The target was a YlxR domain-containing protein from Propionibacteriaceae, of which the sequence used may be a single domain. The site lay around target His45, Ser46 and His47, extending to the stretch from Cys10 to Val20 and to the C-terminal segment. The binder was a 117-residue nanobody, numbered sequentially rather than by an antibody scheme. All structures and outcomes here were predicted by a model, and none was tested experimentally.

Target sequence: MNPQRTCIGCRAVDDQTTLVRLVRQGVTVVDGTSPRLPGRGAYVHSHCLELAERRHAIRRAFGPGAELDPAARSVILRSGS

Starting nanobody, the initial reference: QVQLQESGGGLVEAGGSLRLSCLGSGLTISKYSIGWFRQAPGKEREFVASISSSGGSTNYADSVKGRFTISRDNAKNTVYLQMSSLKPEDTAVYYCAGSRARRIQVWGQGTQVTVSS

The two are predicted to dock like this:
Amino acid sequence: MNPQRTCIGCRAVDDQTTLVRLVRQGVTVVDGTSPRLPGRGAYVHSHCLELAERRHAIRRAFGPGAELDPAARSVILRSGS
Amino acid sequence: QVQLQESGGGLVEAGGSLRLSCLGSGLTISKYSIGWFRQAPGKEREFVASISSSGGSTNYADSVKGRFTISRDNAKNTVYLQMSSLKPEDTAVYYCAGSRARRIQVWGQGTQVTVSS
């Protein structure tokens, strides 16, 4: 059984395997899913990332100054086909 | 090749109801967490409702609570949005989107909902 985590965007509780794990490194928040990076994680569906940004959920999770790395943001928002 | 397909949109009078469907095509929808979003002309895409991959957790935007219900039927590979008590401000293109495992996400092409007053 996989751990359950709350998406910081939509607040649904979901299987960890459906979520991106975000981790703060210095002032920058990065994708810490694979390889799993150390530190406190916050979790978000990739389709909820923009929602999480509008709700200020990344800074709420990681404190003032935390900003999502633009490269990580771009990769997380890329649609599949 | 399109992995999610919305249907059920249309023109409806205020106070009416519609049921939108989000069909998985070429994917197994039970592996995805699914959200409904909408976008009216000239506005940002906004969150409407979400359902976890297990179906055990749902969330709604405040503007639709009590009027919309999200559900899933994994046997039919479909997620539904039941919309009731529709208002003109619900007029938008409705999209379903899903994600699984890390950075895999898919979006449907949208279905138009128009609520006349």

The first variant, Ser33Gly in CDR1, removed a hydroxyl that hydrogen-bonded to target Asp14 and His45. The substitution was computed to be unfavorable and was dropped. No reliable pose emerged, suggesting that this background depended on the serine.

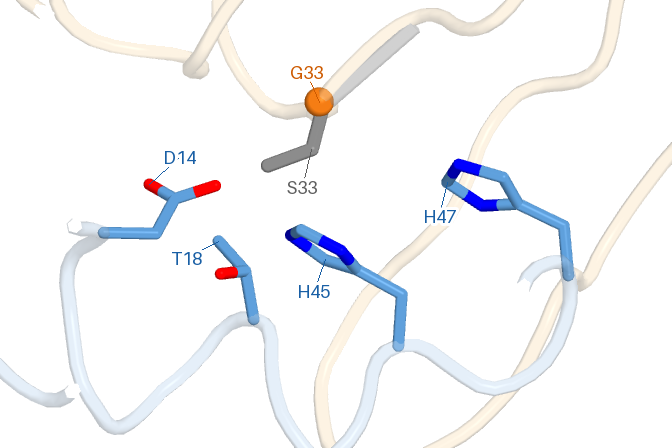
Ser33Gly overlaid on the reference pose near target Asp14, Thr18, His45 and His47, with the old side chain gray, the new one orange and target residues blue. Here and below, any dashes link polar atoms that lie close in one sampled model; some don't hold up in repeat predictions, and the text doesn't count them.

Asn59Val replaced a CDR2 residue that hydrogen-bonded to the backbone of target Cys10 and packed against Ala12. The modelled interaction became stronger, and this variant became the reference. Valine kept only the Ala12 contact, so a compact nonpolar group probably suited that methyl side chain well enough to outweigh the lost bond.

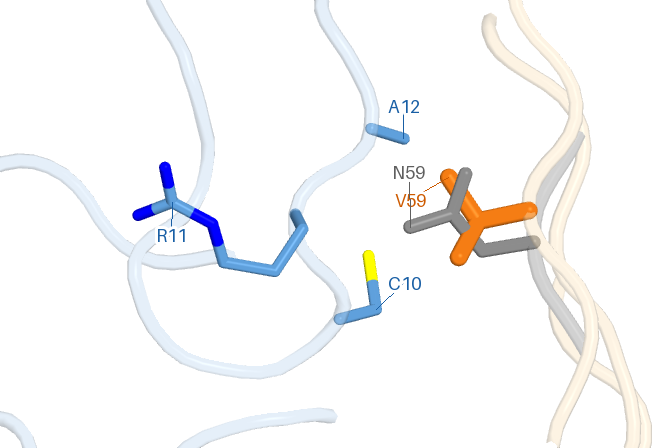
Asn59Val beside target Cys10, Arg11 and Ala12.

Val59Leu lengthened the side chain resting on target Ala12. By the model, this variant was far less likely to bind, and valine stayed. It could not be placed with confidence; since both residues are hydrophobic, size or branching probably mattered.

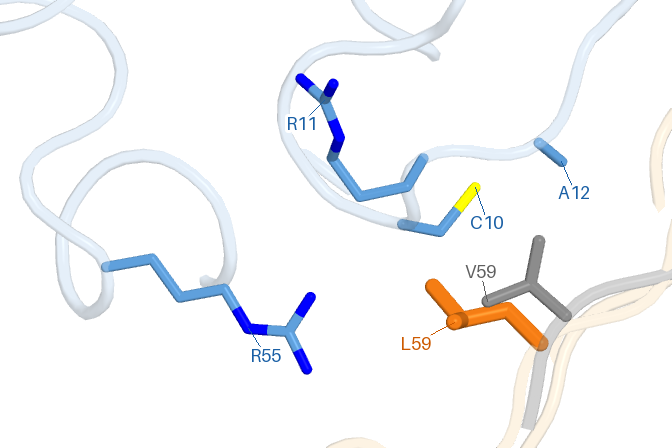
Val59Leu with target Cys10, Ala12 and Arg55.

In CDR3, Arg102Gln neutralized a side chain that lay against target Thr33. This was computed to be favorable and was carried forward. Gln102 packed against target Thr17, Leu19 and Thr33 and formed a main-chain hydrogen bond with Thr17, while binder Ser99 shifted its packing from target His47 to His45. A shorter, uncharged residue may have let the loop settle closer.

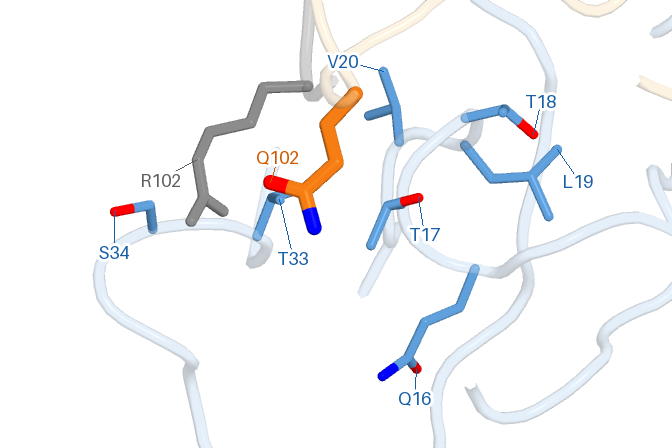
Arg102Gln among target Thr17, Leu19 and Thr33.

Ser99Thr added a methyl group to a CDR3 serine that touched target His45 and hydrogen-bonded to Ser46 and His47. The modelled interaction weakened sharply, so serine was retained. No credible complex resulted even though the hydroxyl was preserved, pointing to a tightly confined position.

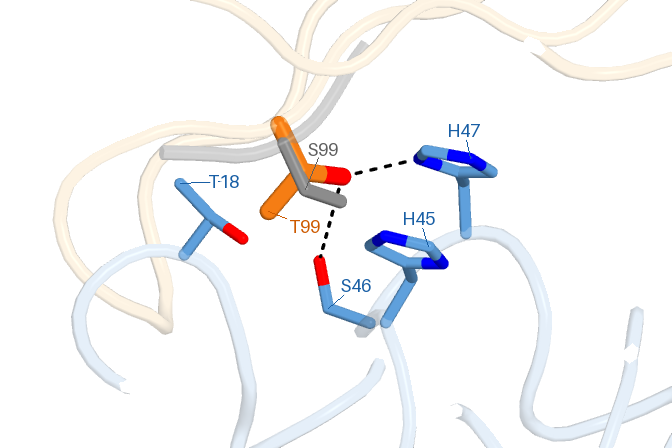
Ser99Thr near target His45, Ser46 and His47.

Gly35Tyr introduced an aromatic ring where CDR1 only grazed target His47. It was computed to be strongly unfavorable and was discarded. The pose became uncertain, perhaps because the ring occupied space needed by the histidine.

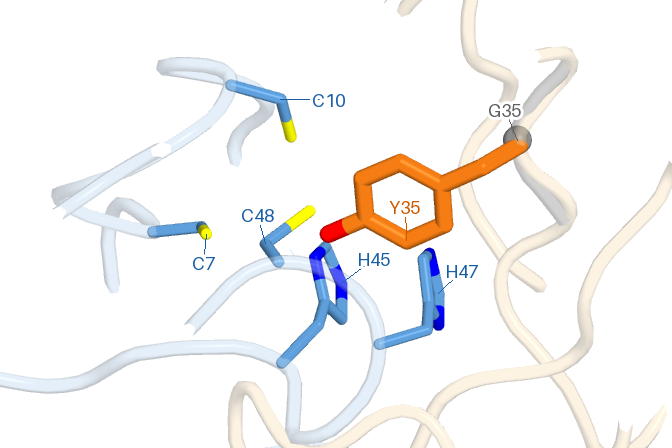
Gly35Tyr overlaid on the reference pose near target Cys10, His45 and His47.

Ser52Tyr enlarged a CDR2 residue packed against target Asp14. Binding was much less likely by the model, and the reference stood. No dependable arrangement was found, plausibly because tyrosine could not fit where serine approached the target strand.

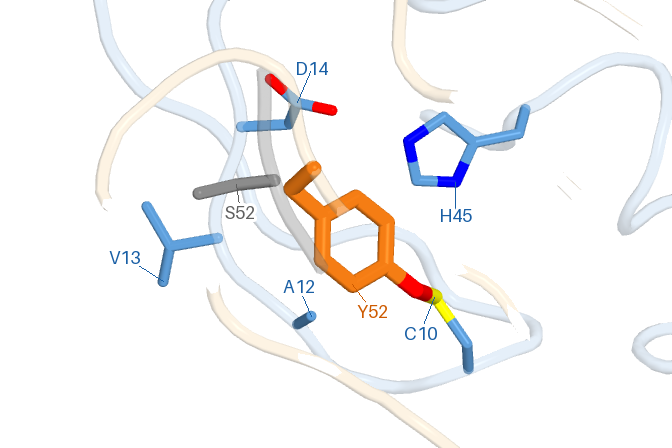
Ser52Tyr beside target Ala12, Val13 and Asp14.

Ser33His returned to the CDR1 serine, which now hydrogen-bonded to target Asp14, Thr18 and His45. The modelled interaction was much weaker, and histidine was not adopted. The binder had no well-defined pose; imidazole can form hydrogen bonds, but was probably too bulky here.

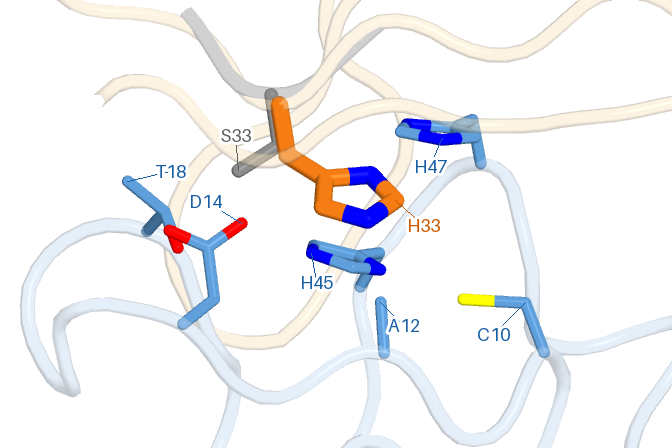
Ser33His overlaid on the reference pose near target Asp14, Thr18 and His45.

Gln102Gly removed the CDR3 side chain lying against target Thr17, Leu19 and Thr33. The computed effect was highly unfavorable, leaving glutamine in place. Confidence in the pose was lost, possibly through reduced packing or a more flexible loop.

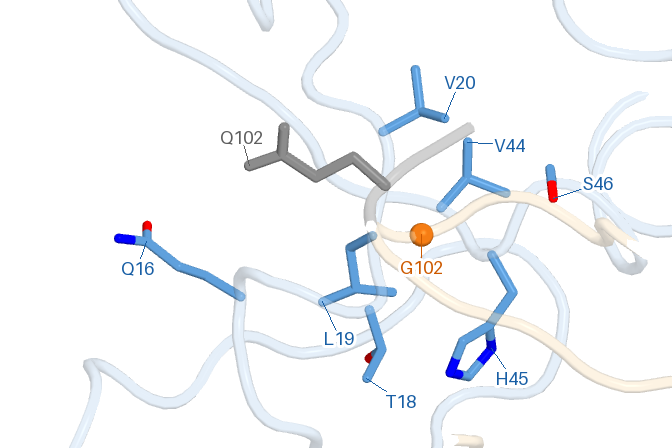
Gln102Gly overlaid on the reference pose near target Gln16, Thr18 and Leu19.

Ser57Leu altered a CDR2 residue that packed against target Val13 and hydrogen-bonded to its backbone. The model made this variant far less likely to bind, and it was set aside. It gave no reliable pose. Although leucine might suit a neighboring valine, it cannot replace a hydroxyl's bond to an exposed backbone.

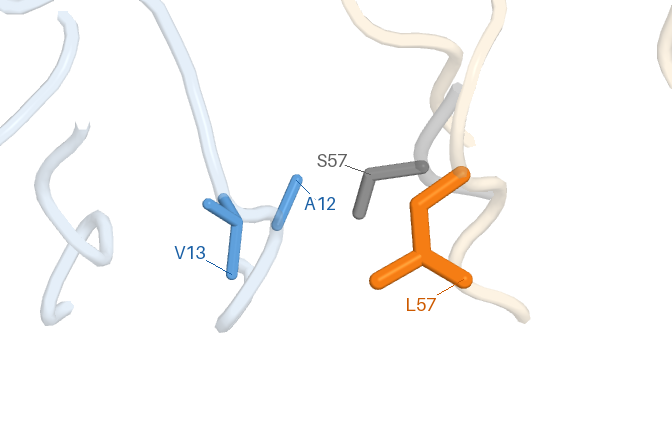
Ser57Leu overlaid on the reference pose beside target Ala12 and Val13.

Ser99Leu put a hydrocarbon in place of the CDR3 hydroxyl bonded to target Ser46 and His47. A large weakening of the modelled interaction followed, and serine again stayed. As with threonine, no convincing complex formed, consistent with insufficient room, here compounded by lost polarity.

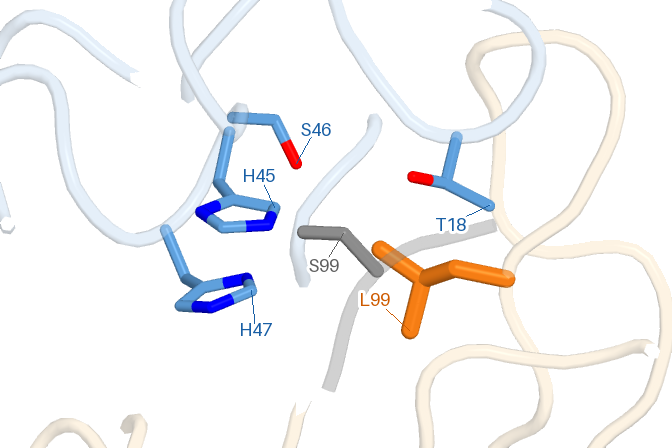
Ser99Leu with target His45, Ser46 and His47.

Ser33Gly was then made in the reference containing Asn59Val/Arg102Gln, removing the hydrogen bonds to target Asp14, Thr18 and His45. It was computed to be strongly favorable here and became the reference. Gly33 only brushed those residues and His47. Binder Arg45 lost its salt bridge to target Glu50, and binder Gln102 its packing on target Thr17 and Leu19. These losses did not explain the gain. The reversal from the first variant suggested dependence on the intervening substitutions, without showing which mattered.

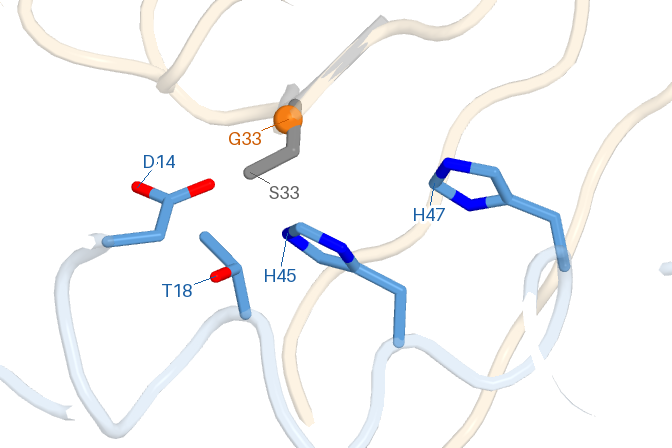
Ser33Gly near target Asp14, Thr18, His45 and His47.

Gly35Phe placed a ring without a hydroxyl at the CDR1 position that skimmed target His47. This variant was much less likely to bind, by the model, and glycine was kept. Like tyrosine, phenylalanine left the pose unresolved, implicating their shared bulk.

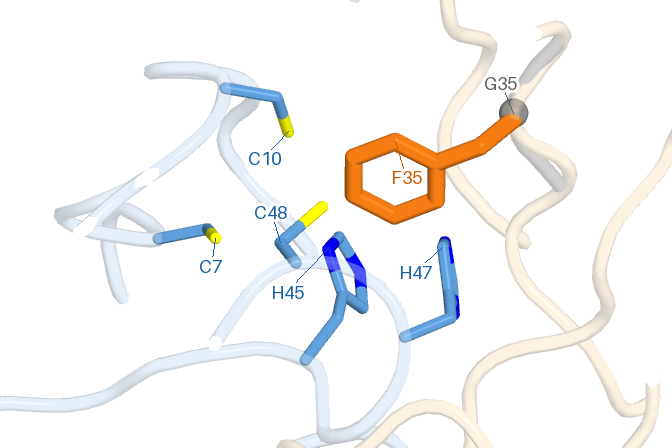
Gly35Phe overlaid on the reference pose near target Cys10, His45 and His47.

Arg100Thr shortened a CDR3 residue in marginal contact with target Thr17 and Thr18. The modelled interaction strengthened, and threonine was adopted. Its own contacts remained slight, but binder Arg45 regained the salt bridge to target Glu50, binder Ala101 packed against target Thr17, and binder Gln105 hydrogen-bonded to the target Ser46 backbone. The benefit was probably indirect, through better seating of the binder.

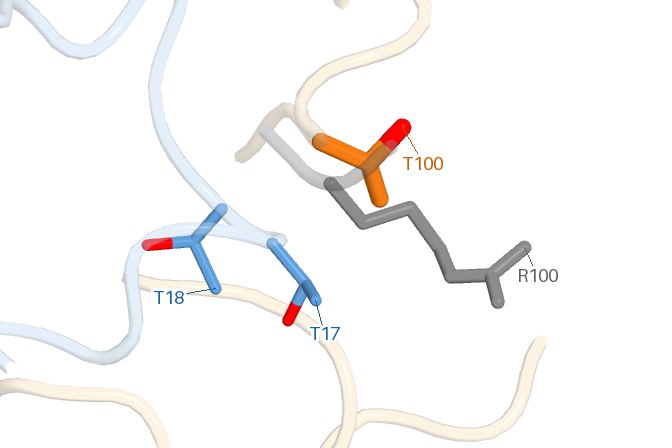
Arg100Thr beside target Thr17 and Thr18.

Arg103Tyr replaced a CDR3 arginine that packed against target Val20 and formed a salt bridge with Asp31. The computed effect was essentially neutral, so arginine remained. Tyrosine packed against target Val20, Asp31 and Ile76 and hydrogen-bonded to Asp31 and Thr33, apparently offsetting the lost charge pair.

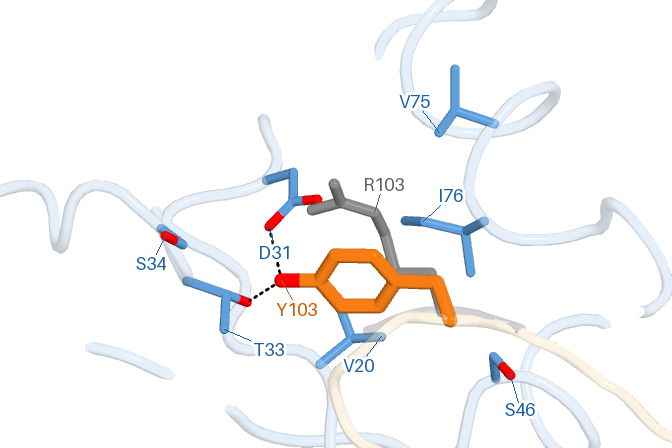
Arg103Tyr among target Val20, Asp31, Thr33 and Ile76.

Ile104Pro changed a CDR3 residue that lightly touched target Ser46, Arg78 and Gly80. By the model, the variant was more likely to bind, and it became the reference. Proline packed against target Ser79 and Gly80, although binder Gln105 stopped packing against target Ser46. The ring may have stiffened the loop in a shape matching the target's tail.

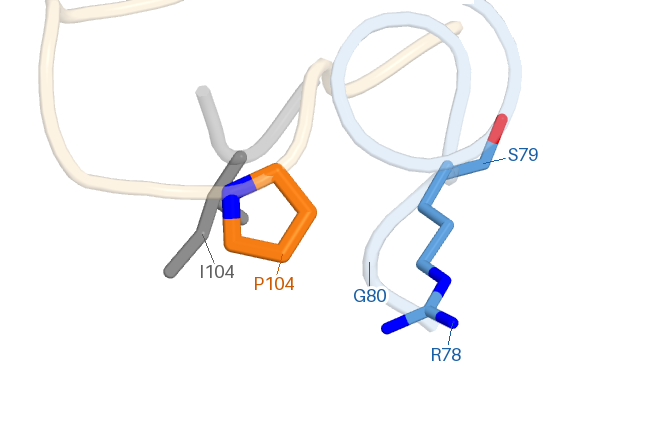
Ile104Pro beside target Arg78, Ser79 and Gly80.

Ala97His enlarged a residue at the base of CDR3 that rested on target His47. This was computed to be very unfavorable and was not kept. No trustworthy pose was obtained, again suggesting little spare room around that histidine.

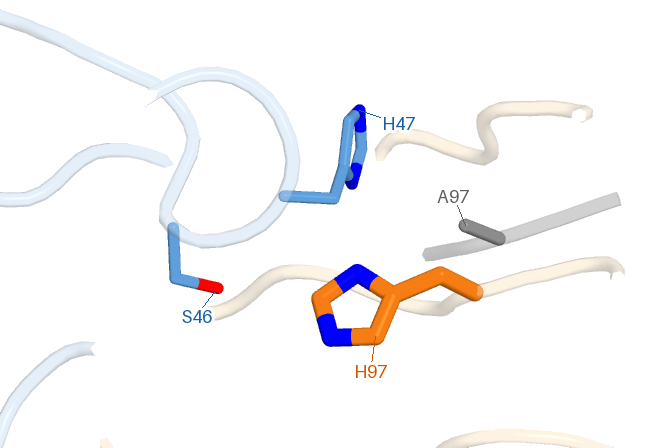
Ala97His near target Ser46 and His47.

Ile34Val trimmed a CDR1 residue with only glancing contact to target His47. The modelled interaction was about unchanged, and isoleucine was retained. Valine made the same slight contact, so the extra carbon probably contributed little.

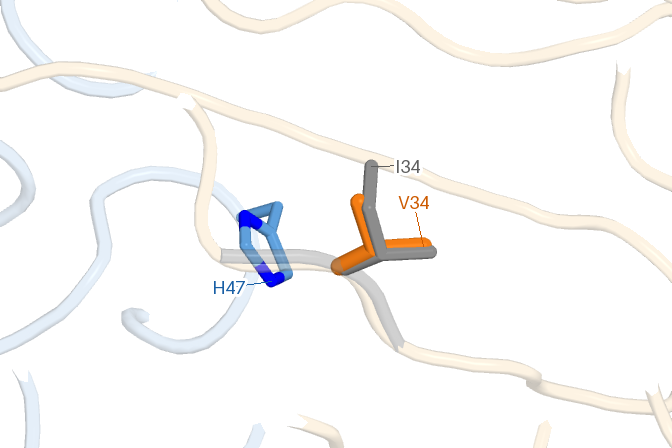
Ile34Val beside target His47.

The best design carried Ser33Gly/Asn59Val/Arg100Thr/Arg102Gln/Ile104Pro. It had a confidently modelled interface and was predicted to be far more likely to bind than the starting nanobody.

Final sequence: QVQLQESGGGLVEAGGSLRLSCLGSGLTISKYGIGWFRQAPGKEREFVASISSSGGSTVYADSVKGRFTISRDNAKNTVYLQMSSLKPEDTAVYYCAGSTAQRPQVWGQGTQVTVSS

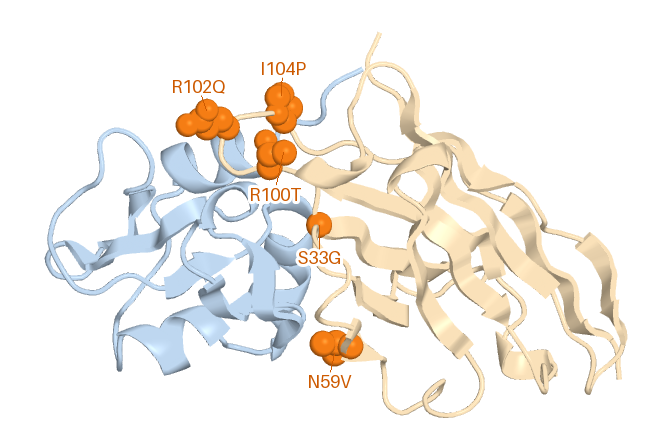
The final complex, with the target pale blue, the binder pale orange and side chains differing from the start as orange spheres.

Overall, the predictions favored a close fit around target His47, made by binder Phe37, Ala97, Gln105 and Trp107, with a small hydroxyl at binder position 99 bonding to target Ser46 and His47. Along target Ala12 to Asp14, they favored a compact valine at binder position 59 and serines at 52 and 57. Binder Gln105 hydrogen-bonded to the backbone of the target's C-terminal segment, assisted by packing from Pro104. In the framework, binder Phe47 covered target Cys10 and Leu51, while binder Glu44 and Arg45 paired with target Arg54 and Glu50, although these positions were not varied.

Within CDR3, the model preferred threonine at 100 and glutamine at 102 to arginine, and accepted either arginine or tyrosine at 103. Glycine at binder position 33 was favored only once Asn59Val/Arg102Gln was present. The predictions argued against glycine at 102 and, most consistently, against added bulk at binder positions 33, 35, 52, 57, 97 and 99, or leucine at 59.